A nanobody against a class I SAM-dependent methyltransferase

The surface our nanobody covers is a patch of helices and loops, with greasy side chains among charged ones, on a class I SAM-dependent methyltransferase from the TACK group of archaea. Every structure here is computed, and every effect is a prediction drawn from those structures, with nothing measured.

The target: MKVFYKPSKIDVMMKYNLTSRGYDELYGEEQIEKCLEVRREIKTLKDKTVLDIGCGTGIIEGMLLEAKHIIGLDISIEMIKIAKNKYKGDYVISWINADAENLPIKSESIDISLMITVMQNIPNPLNALREIERTLKIGGEAIVTYPKAHYKPEEILEDTSKLEFLKNIGFKTTCTKDIIVKLKNGGIGKRNLYKD

The starting nanobody: QVQLVESGGGLVQAGDSLTLSCAASGRTHIINFMGWFRQHPGKEREFVASINSFGGKTYYADSVKGRFTISRDDVKNMVYLQMNSLKPEDTAVYYCAADLPGRRPRDAEGYLYWGQGTQVTVSS

Here is the predicted structure of the unmutated complex.
């Protein structure tokens, strides 16, 4: 028996749900609204490299197409296949199957990192935050969202306070089910690792 | 809950220009792309042009590149298709369409909202 993920069934179901059931797209509307709220927090994409950690089926990538480069990353190869098919011909986007706790991304290479409604699925959330910290350029920013059902604001503040260079610069409760946290790489402590 | 209404179709001669308009109303903030498709008699709808709501990146079918220009007016929630150097093979019903984030902007199957269509006829 062949092992398969059914991307054609999921893709067809999503197509038919959106094409033949226009009013029923509300099933996905919540995820779209979360992505819209995150997109509003990005001031400019010009000349930026954007990393989308836990990209799923690629909902936000369509809002990022002006970026210099977009990297969509997800631990599920089947989700990556769906997202890649949606954006055939959009060479601004690269797709990586990888673990958020161990990003195959060079240090200080990313301008903007996104992690939308992913934190609750990561066994060691602080490890993922440290990988965001490592991969962001000095002055780079991250937008991370936390489901309100799984996280209280004080828990989020506690975790982000453990980061050495990545500073919380904004905390926004939205109408969606997620809390938006903006972080910025100040970079000062990183240089101390290499000094006499 | 997005409504699309086309206008501007008509009969023109080969070489003429024509501008199509599409008015969007309702929940327009969720739209990722608006675009134009056309349907020749007896054929499936084919992609013509689209424009992204986030920064205005445009896409064109090869058959219309250099002749057609898509643009938008965000204040009026309008999308326009300027069609120059029209050819008899451009004769079709033109449909305005809108999609949601994460869909394929050049596939008709990814577009959720459609207008009623406007006829463009180009005589030789």
């Amino acid at each position: 028996m062949k092992v398969f993920y059914k991307p054609s069934k999921i893709d067809v179901m999503m197509k038919y749900n959106l094409t033949s059931r226009g009013y029923d797209e509300l099933y996905g509307e919540e995820q779209i609204e979360k992505c819209l709220e995150v997109r509003r927090e990005i001031k400019t994409l010009k000349d930026k490299t954007v990393l989308d950690i836990g990209c799923g089926t690629g909902i936000i990538e369509g809002m990022l197409l002006e970026a210099k480069h977009i990297i969509g990353l997800d631990i599920s190869i089947e989700m990556i296949k769906i997202a890649k098919n949606k954006y055939k011909g959009d060479y601004v986007i690269s797709w990586i199957n990888a673990d958020a706790e161990n990003l195959p991304i060079k240090s200080e290479s990313i301008d903007i990192s996104l992690m939308i409604t992913v934190m609750q699925n990561i066994p060691n959330p602080l490890n993922a935050l440290r990988e965001i910290e490592r991969t962001l350029k000095i002055g780079g920013e991250a937008i991370v969202t936390y489901p309100k059902a799984h996280y209280k604001p004080e828990e989020i503040l506690e975790d982000t306070s453990k980061l050495e260079f990545l500073k919380n610069i904004g905390f926004k409760t939205t109408c969606t089910k997620d809390i938006i946290v903006k972080l910025k790489n100040g970079g000062i402590g990183k240089r101390n690792l290499y000094k006499d | 809950q997005v409504q699309l209404v086309e206008s501007g179709g008509g009969l023109v001669q080969a070489g003429d220009s024509l501008t199509l308009s599409c008015a969007a109303s309702g929940r327009t903030h969720i739209i990722n792309f608006m675009g134009w498709f056309r349907q020749h008699p007896g054929k499936e709808r084919e992609f013509v042009a689209s424009i992204n709501s986030f920064g205005g990146k445009t896409y064109y079918a090869d058959s219309v590149k250099g002749r057609f220009t898509i643009s938008r007016d965000d204040v009026k929630n309008m999308v326009y298709l300027q069609m120059n150097s029209l050819k008899p093979e451009d004769t079709a019903v033109y449909y305005c369409a809108a999609d949601l984030p994460g869909r394929r902007p050049r596939d008709a199957e990814g577009y959720l909202y459609w207008g009623q269509g406007t006829q463009v006829t180009v005589s030789s």

Numbering runs sequentially along each chain, without an antibody scheme. At the start, the binder's CDR1 reaches the target's Glu29, Glu33 and Leu65. CDR2 extends from the target's Leu36 and Arg39 across Met63 to Asp90, and CDR3 meets Ile32, Met63, Lys86 and the loop beyond. Each candidate mutates the working design, the best binder so far, and is compared with it.

Candidate 1. Carrying isoleucine in place of Thr28, glutamine in place of Arg103 and asparagine in place of Leu112, the binder is predicted to bind worse. Of the original three, only Arg103 reaches the target with any consistency, grazing its Lys86. The mutant has no reliable placement, and we cannot say which mutation is responsible. We keep the starting design.

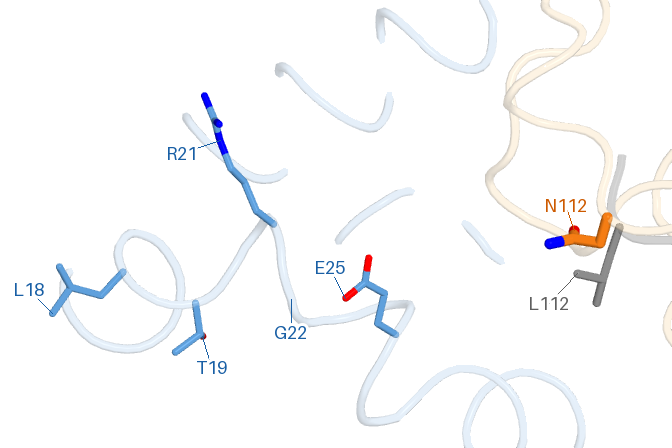
Asparagine in place of Leu112 near target Leu18, Thr19 and Glu25, with the old side chain gray, the new one orange and target residues blue. Throughout, dashed lines are the polar contacts of just the one model drawn; some don't hold up in repeat predictions, and the text doesn't count them.

Candidate 2. Here is the prediction for tryptophan in place of Glu109: binding is down. This CDR3 glutamate makes no lasting target contact, yet with a bulky ring there the complex becomes uncertain. The contacts offer no explanation, and the glutamate stays.

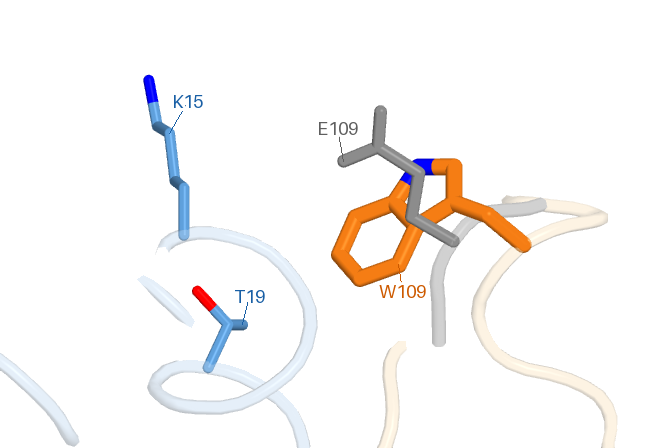
Tryptophan in place of Glu109, with target Lys15 and Thr19.

Candidate 3. Computationally, the binder with proline in place of Lys57 compares favorably with the working design. The CDR2 lysine only brushes the target's Leu65 and Asp90, whereas proline rests against Leu65. A compact, nonpolar ring plausibly suits that leucine better than a flexible, charged chain. Meanwhile, the binder's Tyr59 trades its hydrogen bond to target Asp90 for contact with Tyr91. We carry Pro57 forward.

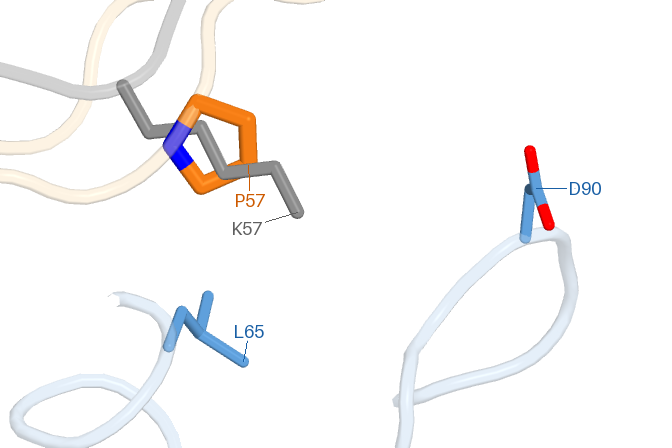
Proline in place of Lys57, with target Leu65 and Asp90.

Candidate 4. With leucine in place of Phe33, predicted binding suffers badly. The CDR1 phenylalanine lies against the target's Leu65, and the mutant cannot be placed with confidence. Leucine is greasy too, so the ring's size or flat shape may be what matters. Phe33 stays.

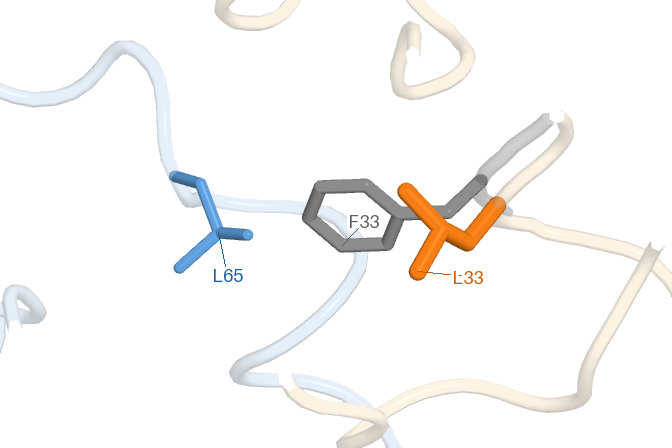
Leucine in place of Phe33, with target Leu65.

Candidate 5. There is reason to expect that leucine in place of Arg27 makes binding much weaker. This CDR1 arginine forms salt bridges with the target's Glu29 and Glu33, which leucine cannot do. The mutant's position is unresolved, but this acidic stretch of helix seems to call for a positive partner. We retain the arginine.

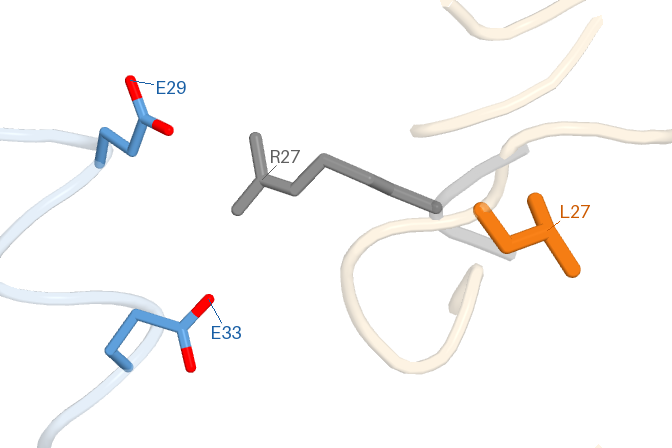
Leucine in place of Arg27, laid onto the earlier design's pose, with target Glu29 and Glu33.

Candidate 6. Carrying lysine in place of Gly56, glutamate in place of Pro101 and glycine in place of Arg106, the binder is predicted to bind far worse. Gly56 and Arg106 make only glancing contacts at this stage, while Pro101 nestles among the target's Ile32, Ile59 and Met63. A charge in that greasy spot is a natural suspect, but with three mutations and no dependable model, it remains a suspicion. We drop all three.

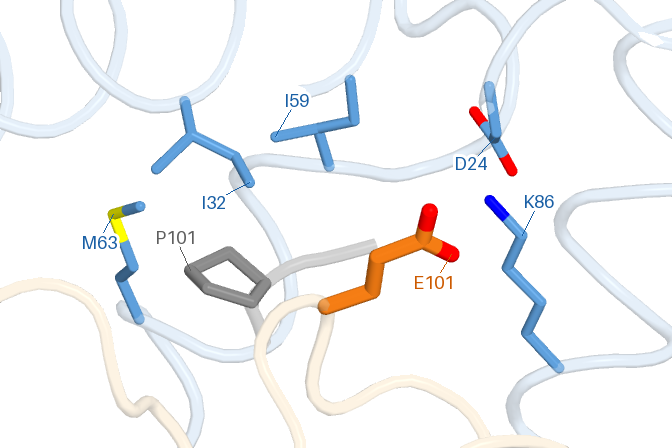
Glutamate in place of Pro101, laid onto the earlier design's pose, with target Ile32, Ile59 and Met63.

Candidate 7. The computed verdict on isoleucine in place of Pro105 is that binding is sharply down. This CDR3 proline merely skims the target's Lys86 and Tyr91, too little contact to explain why the complex becomes doubtful. Perhaps the loop accommodates a side chain branched close to the backbone poorly. The working design stands.

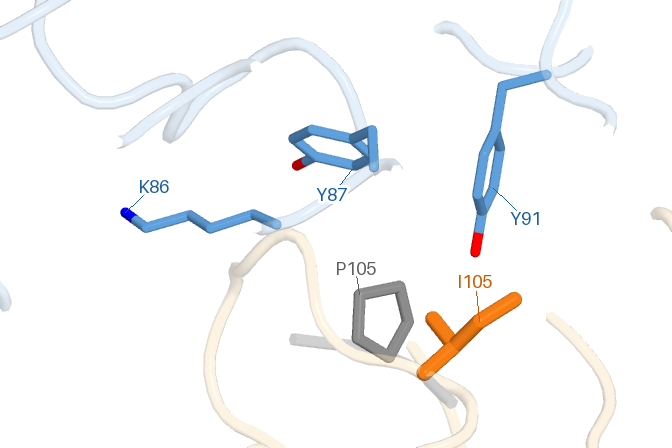
Isoleucine in place of Pro105, laid onto the earlier design's pose, with target Lys86, Tyr87 and Tyr91.

Candidate 8. Computationally, the binder with alanine in place of Arg103 compares very unfavorably with the working design. The arginine hardly meets the target's Lys86, yet without it no convincing arrangement emerges. Its charge or its support of CDR3 may matter, though the contacts do not tell us. Arg103 stays.

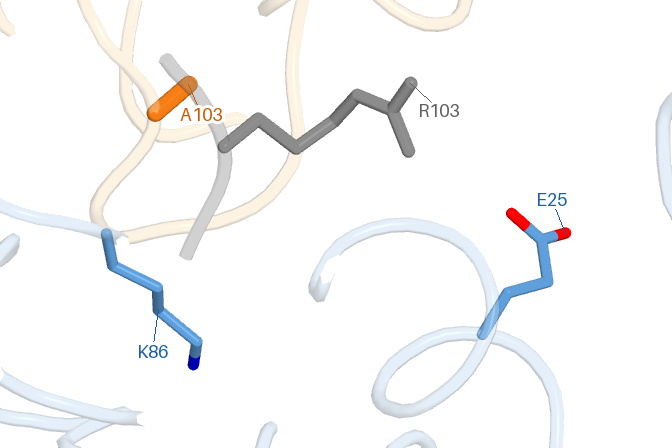
Alanine in place of Arg103, with target Glu25 and Lys86.

Candidate 9. With alanine in place of Asp99, predicted binding improves greatly. Neither residue holds a contact with the target, so the effect appears indirect; removing the charge may let the loops settle differently. The binder's Asn32 gains a hydrogen bond to the backbone of target Gly62, and its Tyr59 returns from Tyr91 to a hydrogen bond with Asp90. The binder's Arg27 loses its bridge to Glu29, and its Pro101 loses touch with Ile59. Ala99 joins the working design.

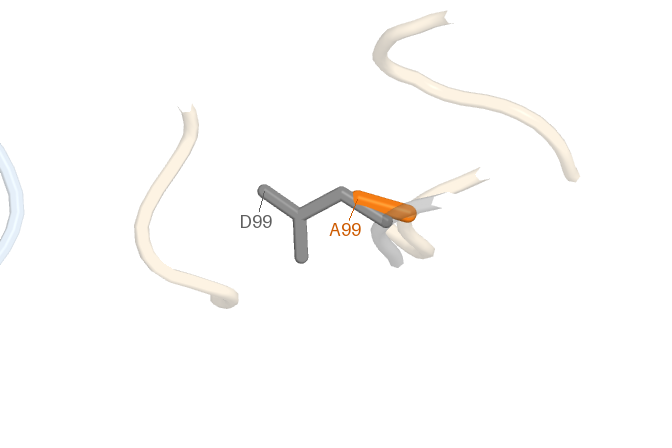
Alanine in place of Asp99, with no target residue close enough to draw.

Candidate 10. We can expect glutamate in place of Ile30, leucine in place of Phe54 and tyrosine in place of Gly102 to make binding much weaker. Ile30 is peripheral, but Phe54 leans on the target's Arg39 and Met63, and the backbone of Gly102 hydrogen-bonds to target Lys86 and the backbone of Ile59. Either the lost ring or the added bulk could hurt, and the mutant's uncertain placement cannot separate them. None is kept.

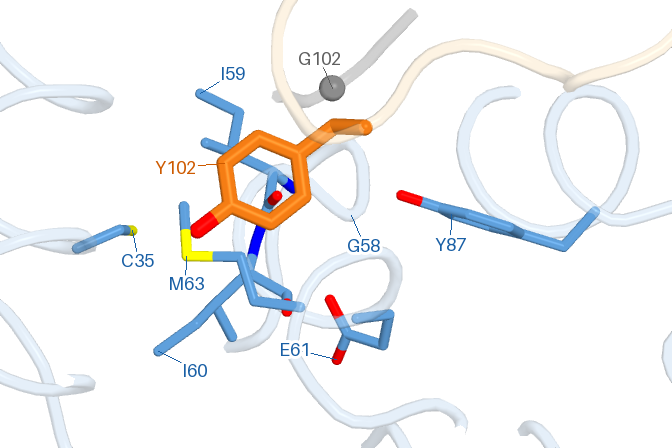
Tyrosine in place of Gly102, laid onto the earlier design's pose, with target Gly58, Ile59, Met63 and Tyr87.

Candidate 11. Carrying aspartate in place of Gly102, the binder is predicted to bind far worse. Both of glycine's backbone hydrogen bonds vanish, leaving faint contact with the target's Ile59 and Lys86, and the binder's Asn32 loses its bond to Gly62. CDR1 picks up contacts with target Glu29, Ile32 and Glu33, but they do not compensate. Having no side chain probably lets glycine bring the backbone close enough to bond. We keep it.

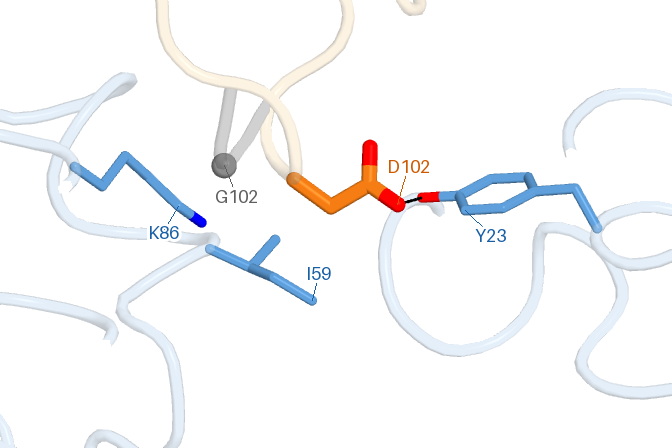
Aspartate in place of Gly102, the old binder laid onto the new pose, with target Tyr23, Ile59 and Lys86.

Candidate 12. Here is the prediction for arginine in place of Phe54: binding is steeply down. Like the CDR2 phenylalanine, arginine lies against the target's Arg39 and Met63, but it brings a positive charge close to Arg39. Repulsion is the likely cost, and the binder's Asn32 also loses its snug fit against target Gly62. Phe54 remains.

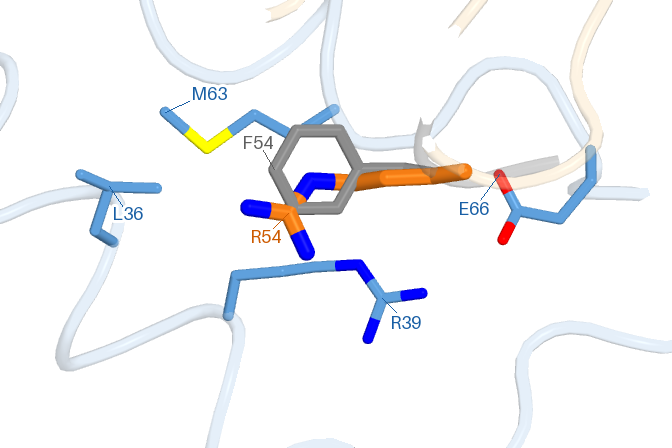
Arginine in place of Phe54, with target Leu36, Arg39, Met63 and Glu66.

Candidate 13. Computationally, the binder with glycine in place of Pro101 fares far worse than the working design. Proline sits against the target's Ile32 and Met63, and the mutant finds no settled position. Glycine removes the nonpolar ring and loosens the backbone, and either could explain the loss. We keep the proline.

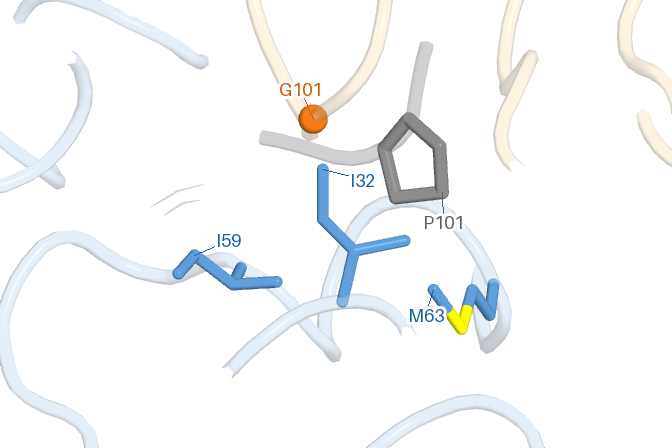
Glycine in place of Pro101, with target Ile32, Ile59 and Met63.

Candidate 14. With leucine in place of Arg27, phenylalanine in place of Tyr59 and alanine in place of Pro101, predicted binding suffers severely. These remove the charge that pairs with target Glu33, the hydroxyl that bonds to Asp90 and the ring against Ile32 and Met63. No trustworthy complex results. Leu27 was already damaging alone, so we learn little about the other two, and keep none.

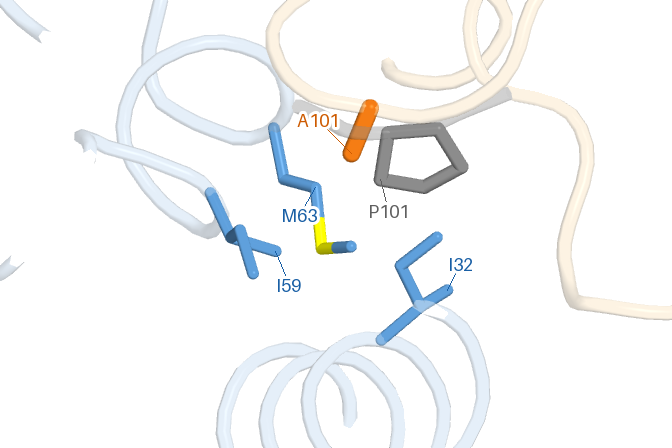
Alanine in place of Pro101, with target Ile32, Ile59 and Met63.

Candidate 15. There is reason to expect that leucine in place of Phe33, proline in place of Gly102 and valine in place of Pro105 make binding much weaker. The placement is again unreliable. Leu33 repeats a harmful mutation beside target Leu65, proline lacks the backbone hydrogen that Gly102 can donate, and valine branches like the earlier isoleucine. Any could contribute, and all are discarded.

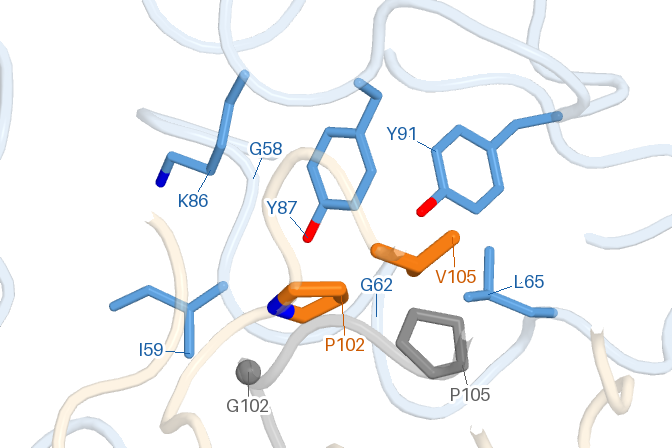
Proline in place of Gly102 and valine in place of Pro105, with target Ile59, Lys86, Tyr87 and Tyr91.

Candidate 16. Carrying valine in place of Met34, phenylalanine in place of Pro105 and proline in place of Ala108, the binder is predicted to bind better. Positions 34 and 108 have no steady target contact before or after. Where Pro105 only grazed target Lys86, phenylalanine settles against Tyr87, an aromatic pairing that isoleucine could not offer. That may explain the gain, though no candidate isolates it. The binder's Phe33 loses contact with target Leu65, so its earlier value may lie partly in supporting the loops. All three mutations go forward.

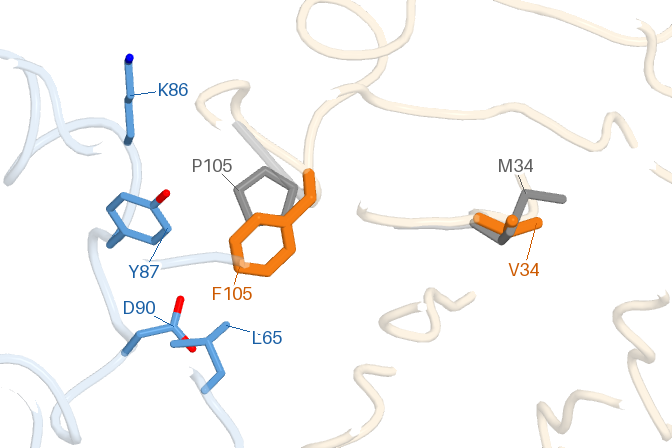
Phenylalanine in place of Pro105 and valine in place of Met34, with target Leu65, Lys86, Tyr87 and Asp90.

Candidate 17. The computed verdict on tyrosine in place of Phe54, methionine in place of Leu100 and isoleucine in place of Gly102 is that binding is far down. Phe54 covers the target's Leu36, Arg39 and Met63, Leu100 meets Ile32, and Gly102 supplies its backbone bonds. The mutant's arrangement is uncertain. Crowding at 102 would fit the aspartate result, but the other mutations may share the blame. We keep none.

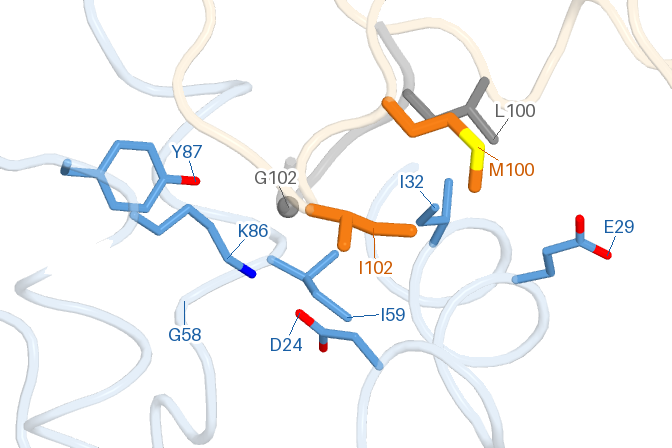
Isoleucine in place of Gly102 and methionine in place of Leu100, with target Ile32, Ile59 and Lys86.

The best design overall is candidate 16, with Val34, Pro57, Ala99, Phe105 and Pro108. Its interface is confidently modelled, and it is predicted to bind far better than the start.

Its sequence: QVQLVESGGGLVQAGDSLTLSCAASGRTHIINFVGWFRQHPGKEREFVASINSFGGPTYYADSVKGRFTISRDDVKNMVYLQMNSLKPEDTAVYYCAAALPGRRFRDPEGYLYWGQGTQVTVSS

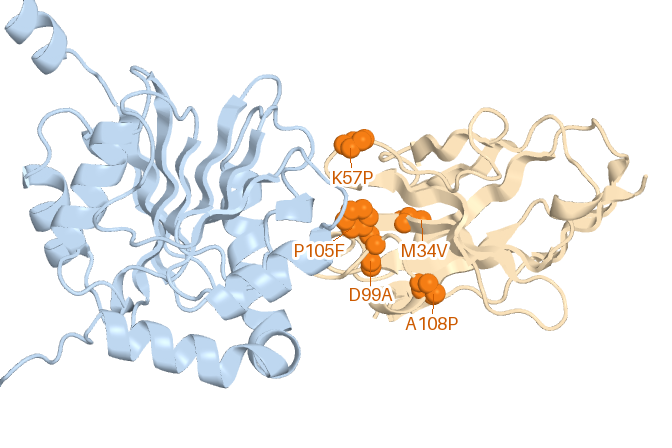
The whole final complex, target pale blue and binder pale orange, with side chains that differ from the start as orange spheres.

So what does this target want? The predictions favor nonpolar binder side chains at its greasy spots: Phe54 over Leu36, Arg39 and Met63, Leu100 and Pro101 at Ile32, Pro57 at Leu65 and, more tentatively, Phe105 at Tyr87. They favor a positive Arg27 facing the target's Glu29 and Glu33, and a glycine at 102 whose backbone can bond to Ile59 and Lys86. In the final model, the binder's Asn32 and Asn52 also bond to the backbone of target Gly62, while its Tyr59 and Arg106 hold Asp90.

The predictions argue against a positive charge beside the target's Arg39. On the binder, they discourage a side chain at 102, glycine at 101, isoleucine at 105, tryptophan at 109, and trimming Phe33 or Arg103. They also favor alanine over aspartate at 99, which reminds us that a residue can shape an interface without touching the target.